# Side-chain replacements in a minibinder against a STAS-like protein

The target is a STAS-like domain-containing protein from Paenibacillaceae.

Target sequence: MLIRFVELNELTTTREGGREAKRNFIPVIRAASASNPIIFDFAGVTSISSSFADEFFGKLINDMGFTDFKAVTTFRNMNPFVSNVIRNSIFHRNSELIGTT

Starting minibinder: SFFNKEMTPEQMLNFKLSKKSFAILESLQDLLVDLRDEGKHAIAEEATKAFLKRAFKKTPLTEKEKAIIRELGFGMMRQIMAQQ

Structure prediction before any mutation:
Amino acid sequence: MLIRFVELNELTTTREGGREAKRNFIPVIRAASASNPIIFDFAGVTSISSSFADEFFGKLINDMGFTDFKAVTTFRNMNPFVSNVIRNSIFHRNSELIGTT
Amino acid sequence: SFFNKEMTPEQMLNFKLSKKSFAILESLQDLLVDLRDEGKHAIAEEATKAFLKRAFKKTPLTEKEKAIIRELGFGMMRQIMAQQ
């Protein structure tokens, strides 16, 4: 199952864009499995905001946890900046989950 | 070399830009989003050049790091300014 982030256009620059994108793709993400994974495709995307990544990817870590997230997802065609933005969001939320009392 | 075709979430946690390179690019992104939202498309290229020149003067970086930042920064400028 393929999600092309270039199609979100300017939504990738705002927190509200991240909330909208996550809401729109929740049914597809909930249907994912190891045999039918989600592919997050960033071809044509040069940047995304940290707030977009937190609302989309950070909140998915909150919903699923990192173990379940990594079992059903993969990333394609990220440049180093986009990769680092998403990494920071995933790392931050995962660290909060592990470190909570 | 700048672009990874495919990366698992676990591989992503082990890969990153340097903190200096990432901070420069994140600040440039903020500038460019502001320019786009203010309709200042005509100055975006010169603003990007000036921003990077100042950042390279105050931040010790290798020539390889500077080349990566220029490529990502101008790519970012072109895409953000086209999003109108």

All structures and outcomes here are a structural model's predictions, and none has been verified by measurement.

## 1. What does a larger ring do at position 2?

The first replacement is F2W, in the binder's opening loop, where F2 rests against target P80.

Result: Predicted binding is essentially unchanged, and the starting design remains the incumbent. W2 finds no lasting contact, which suggests the original one contributes little.

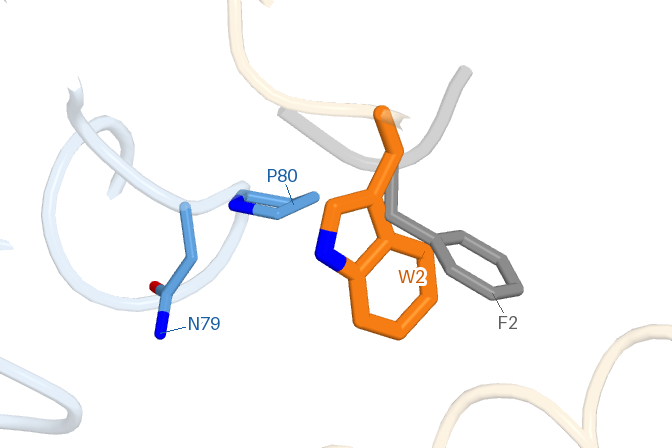
F2W near target N79 and P80, with the old side chain gray, the new one orange and the target blue. Dashes in these pictures mark polar contacts in a single prediction; the discussion ignores those that don't recur across predictions.

## 2. What if three helices change together?

This trial combines L13E, E26F and I80Q. Binder L13, in helix 1, packs against target F66, I90 and F91, and its backbone hydrogen-bonds to R87. Binder E26 (helix 2) grazes target S50 and F81, while binder I80 (helix 4) grazes S47.

Result: The variant ranks far lower, and the model cannot place it reliably. Putting a charge into L13's hydrophobic patch is a plausible cause, though no replacement is isolated.

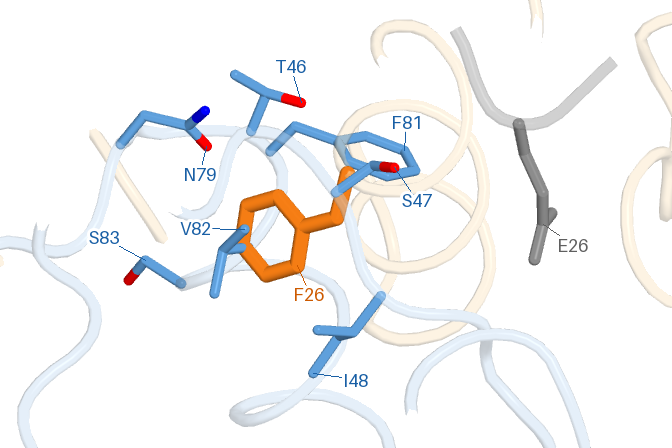
E26F overlaid on the earlier pose, near target S47, I48 and F81.

## 3. How does alanine fare at position 83?

Q83A shortens a helix 4 glutamine that lies against target N9 and E10 and hydrogen-bonds to the N9 backbone.

Result: Predicted binding is reduced. Alanine only brushes target E10, probably lacking the reach to cover this edge of the site.

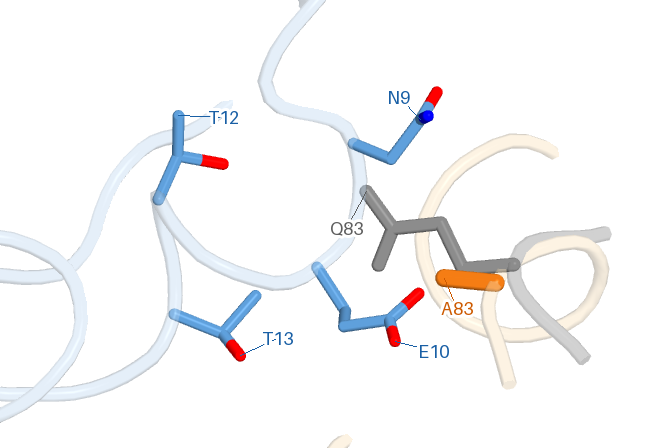
Q83A beside target N9, E10, T12 and T13.

## 4. What do three hydrophobic replacements do?

The replacements are E6V, L25F and R36M. In the opening loop, binder E6 hydrogen-bonds to target T74 and forms a salt bridge with R76. In helix 2, L25 contacts target F81 and R36 hydrogen-bonds to T13.

Result: The design ranks much lower, with no dependable binding arrangement. Valine and methionine cannot reproduce those polar interactions, and phenylalanine may crowd target F81. Any of these could be responsible.

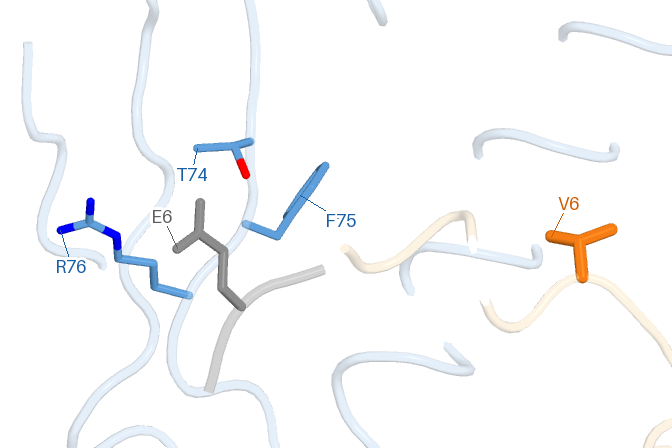
E6V overlaid on the earlier pose, beside target T74, F75 and R76.

## 5. How do smaller residues fare at 9, 10 and 72?

This trial makes P9G, E10S and L72V. In helix 1, binder P9 nestles against target F66, F69, K70 and F75, and binder E10 forms a salt bridge with K70. L72, in helix 4, touches target N79 and P80.

Result: The variant is predicted to bind far more weakly. G9 has no stable contact, S10 hardly reaches K70, and V72 meets target F81 instead. Binder K5 and E6 also lose hydrogen bonds. Stripping proline from its aromatic cluster is likely costly, but its share is unknown.

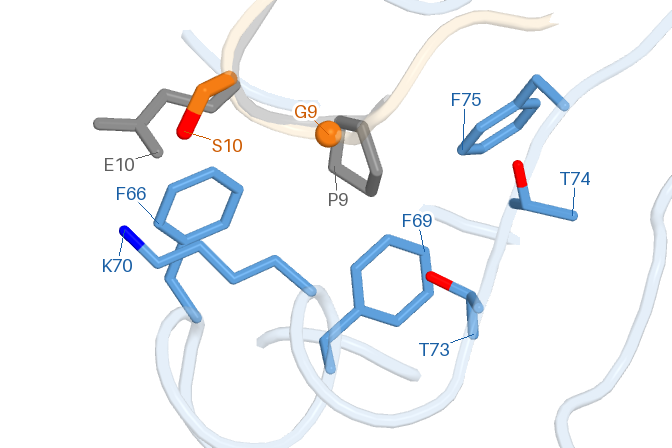
P9G and E10S near target F66, F69, K70 and F75.

## 6. How does aspartate suit position 79?

Q79D alters helix 4, where binder Q79 packs against target V45 and T46 and hydrogen-bonds to T46 and the backbone of G44 and T46.

Result: It ranks lower. D79 still touches T46, but the hydrogen bonds disappear. Aspartate is shorter and cannot donate to backbone carbonyls, which may explain the loss.

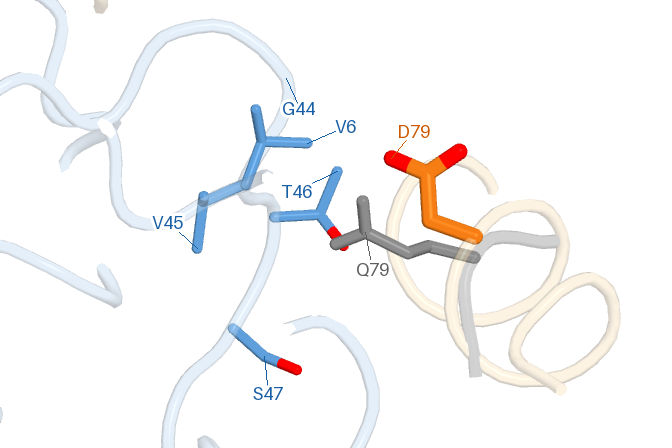
Q79D beside target G44, V45, T46 and S47.

## 7. What about methionine there?

Q79M puts a nonpolar chain of similar length in place of the glutamine bonded to target G44 and T46.

Result: Predicted binding is sharply reduced. M79 lies against target N79 instead, and contacts shift for binder L17, L25 and Q29. Length alone appears insufficient without the amide's hydrogen bonds.

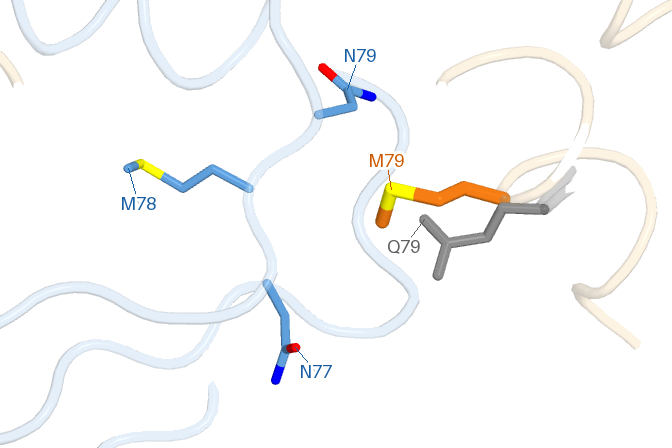
Q79M near target N77, M78 and N79, with the old binder overlaid on the new pose.

## 8. What happens with different polar residues at 26, 36 and 79?

The replacements are E26N, R36Q and Q79H. Binder E26 skims target S50 and F81, R36 bonds to T13, and Q79 bonds to the G44–T46 loop.

Result: This combination ranks far lower. N26 remains peripheral, Q36 loses T13, and H79 touches target T46 and S47 without hydrogen bonding. That fits a need for glutamine's geometry at 79, though the other replacements may contribute.

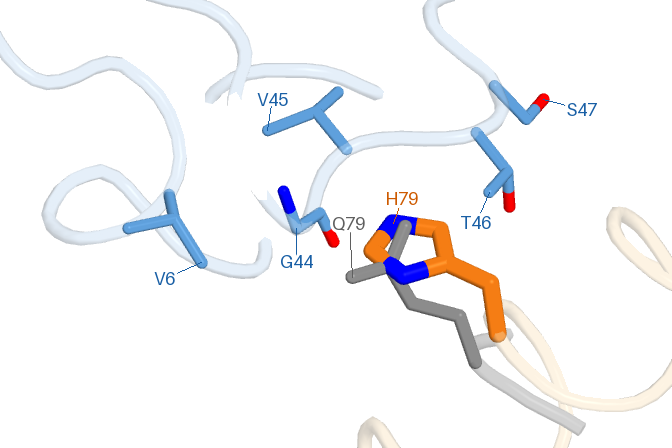
Q79H beside target G44, V45, T46 and S47.

## 9. Lysine or arginine at position 16?

K16R changes the loop after helix 1, where binder K16 lies against target R87 despite their shared positive charge.

Result: Predicted binding is improved, and this design becomes the incumbent. R16 keeps the same partner, while binder Q79 loses its V45 contact and binder Q83 its N9 hydrogen bond. The contacts do not explain the gain, although arginines can stack their flat guanidinium groups.

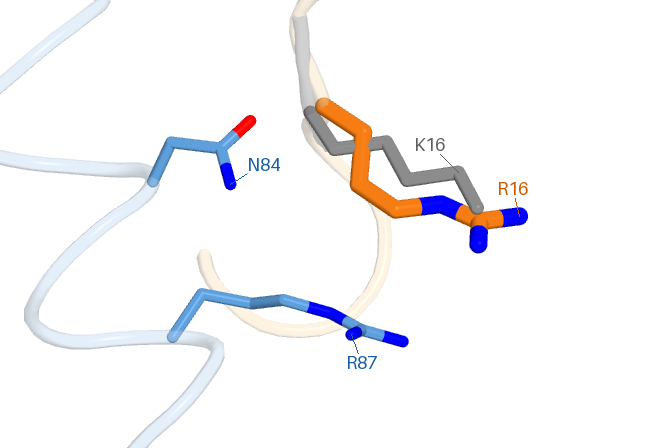
K16R beside target N84 and R87.

## 10. How does leucine compare at position 3?

F3L removes a ring from the opening loop. In the incumbent, F3 makes a backbone-to-backbone hydrogen bond with target M78.

Result: The variant is predicted to bind more weakly. L3 loses that bond and only skims target N77. Since leucine has the same backbone groups, the ring may help by positioning the loop.

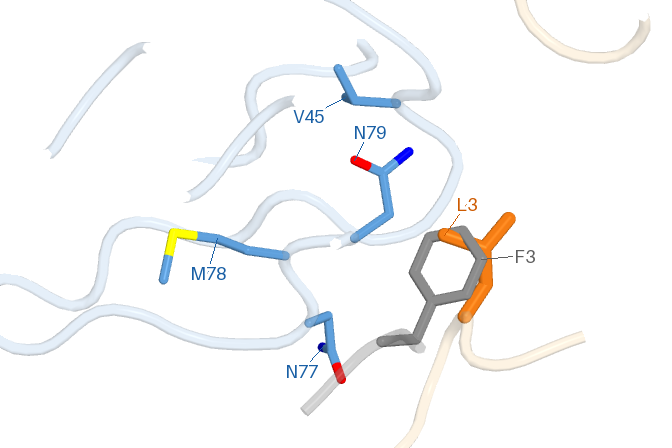
F3L near target N77, M78 and N79.

## 11. What does reversing the charge at position 40 do?

K40D changes a binder loop lysine that has no persistent contact with the target.

Result: The design ranks far lower. D40 makes no contact either, so local contacts offer no explanation. Elsewhere, binder L13 loses target I90 and binder Q83 stops packing against N9 and E10, hinting at an indirect effect on shape or placement.

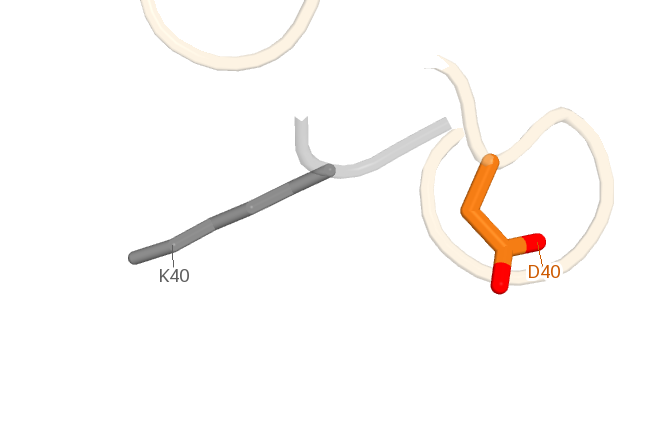
K40D with the old binder overlaid on the new pose and no target residue near enough to show.

## 12. How does a polar ring behave at position 22?

F22H affects helix 2, where binder F22 packs against target F81, N84 and V85.

Result: Predicted binding is greatly reduced. H22 merely grazes N84, and binder Q29, V33 and Q79 also lose interactions. Histidine is probably too small and polar for this largely hydrophobic patch.

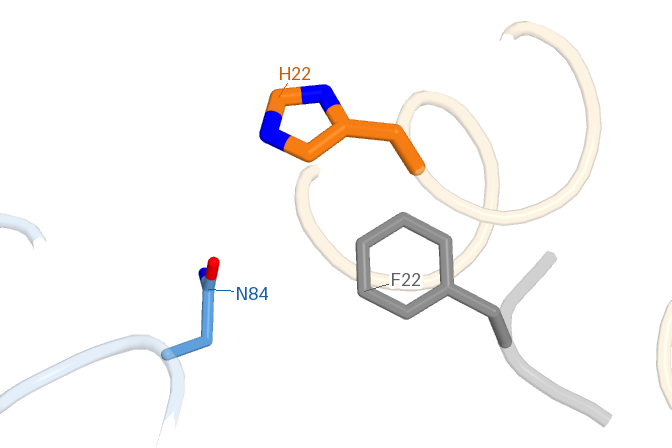
F22H near target N84, with the old binder overlaid on the new pose.

## 13. What does tryptophan at position 2 do alongside R16?

F2W is now made in the incumbent, whose F2 only lightly touches target M78.

Result: Predicted binding is again about the same, and the replacement is not kept. W2 now rests on target N79 and P80, so added contact need not bring a higher rank.

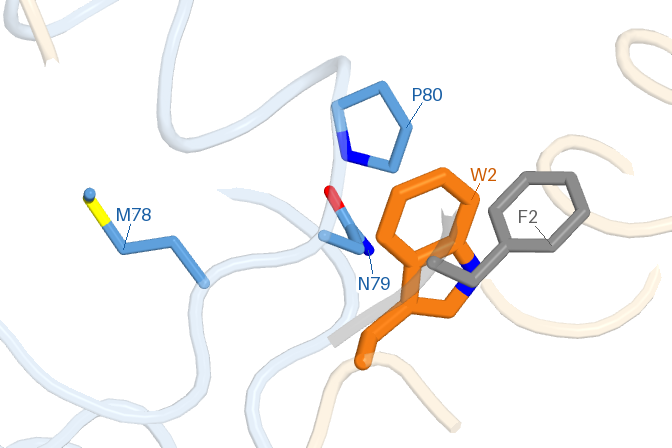
F2W beside target M78, N79 and P80.

## 14. What about leucine at position 22?

F22L puts a smaller hydrophobic residue in place of the binder ring that meets target F81, N84 and V85.

Result: It ranks much lower. L22 keeps F81 and N84 but misses V85, and the salt bridge from binder E6 to target R76 is lost. Together with F22H, this suggests the site needs both hydrophobicity and phenylalanine's size.

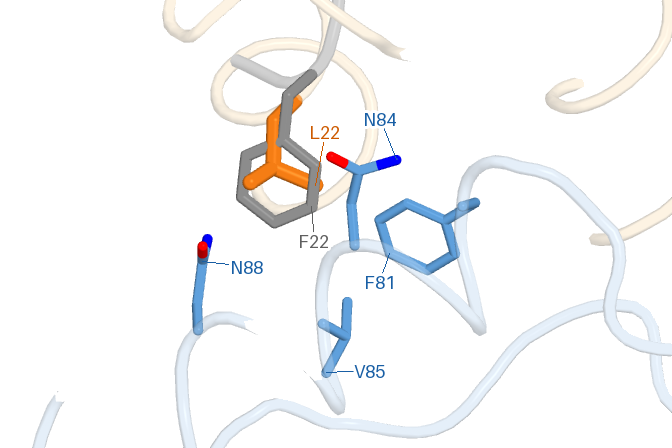
F22L beside target F81, N84, V85 and N88.

## 15. How do larger residues fare at 2, 33 and 50?

This trial combines F2W, V33I and A50K. Binder F2 brushes target M78, V33 in helix 2 contacts target T13, and A50 in helix 3 has no stable target contact.

Result: The variant is predicted to bind more tightly and becomes the incumbent with all three replacements. W2 covers target M78, N79 and P80, I33 retains T13, and K50 has no lasting target partner. The backbones of binder N4 and M12 gain hydrogen bonds to target N77 and S83, respectively. F2W alone was neutral, so the benefit may come from either companion or from the combination.

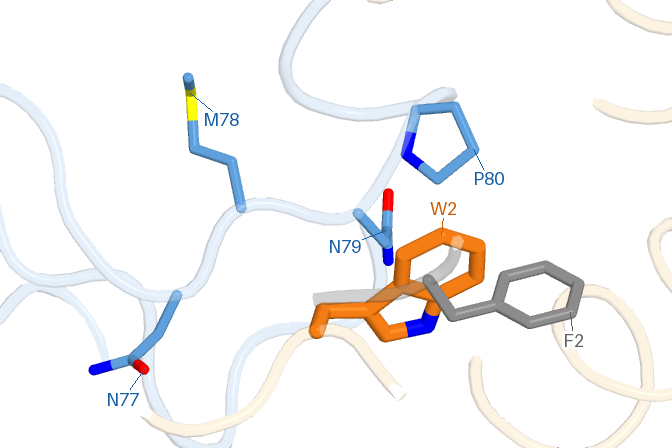
F2W beside target N77, M78, N79 and P80.

## 16. How does a charge suit position 76?

M76D changes a helix 4 methionine that lies across target T46, S47 and F81.

Result: The variant ranks far lower, and its placement on the target is uncertain. A short, charged side chain probably cannot replace methionine's packing and is costly to bury beside F81.

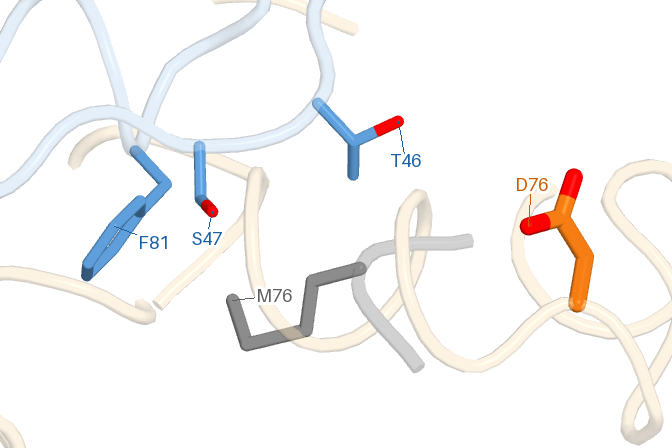
M76D overlaid on the earlier pose, beside target T46, S47 and F81.

## What this target wants from a binder

The best design comes from trial 15 and carries F2W, K16R, V33I and A50K. It ranks far higher than the start, with a confidently modelled interface.

Final sequence: SWFNKEMTPEQMLNFRLSKKSFAILESLQDLLIDLRDEGKHAIAEEATKKFLKRAFKKTPLTEKEKAIIRELGFGMMRQIMAQQ

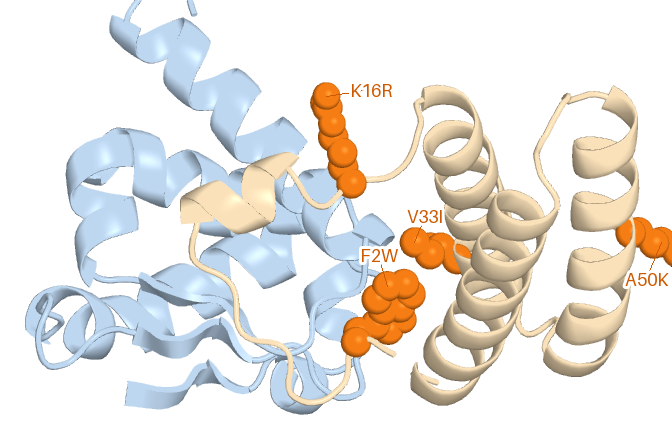
The final complex, with the target pale blue, the binder pale orange and the replaced side chains as orange spheres.

The predictions favor nonpolar cover for two target patches. Around target F81 and V85, single replacements support phenylalanine at binder position 22 and methionine at 76. Around target F66, F75 and F91 sit binder P9, M12 and L13, with less direct support: P9 and L13 were changed only in combinations, and M12 never.

At the polar edges, they favor glutamine at binder 79 for the target's G44–S47 loop, glutamine at 83 beside target N9, and arginine at 16 beside target R87. Binder F3 appears to support the opening loop, whose backbone pairs with target F75 and N77. The salt bridges from binder E6 and E10 to target R76 and K70 persist, though neither was tested alone. W2, I33 and K50 are favored only as a set.

The predictions argue against smaller or charged residues on the hydrophobic patches and against giving up the amide at binder 79. They also disfavor aspartate at binder 40, even though that position makes no lasting contact with the target.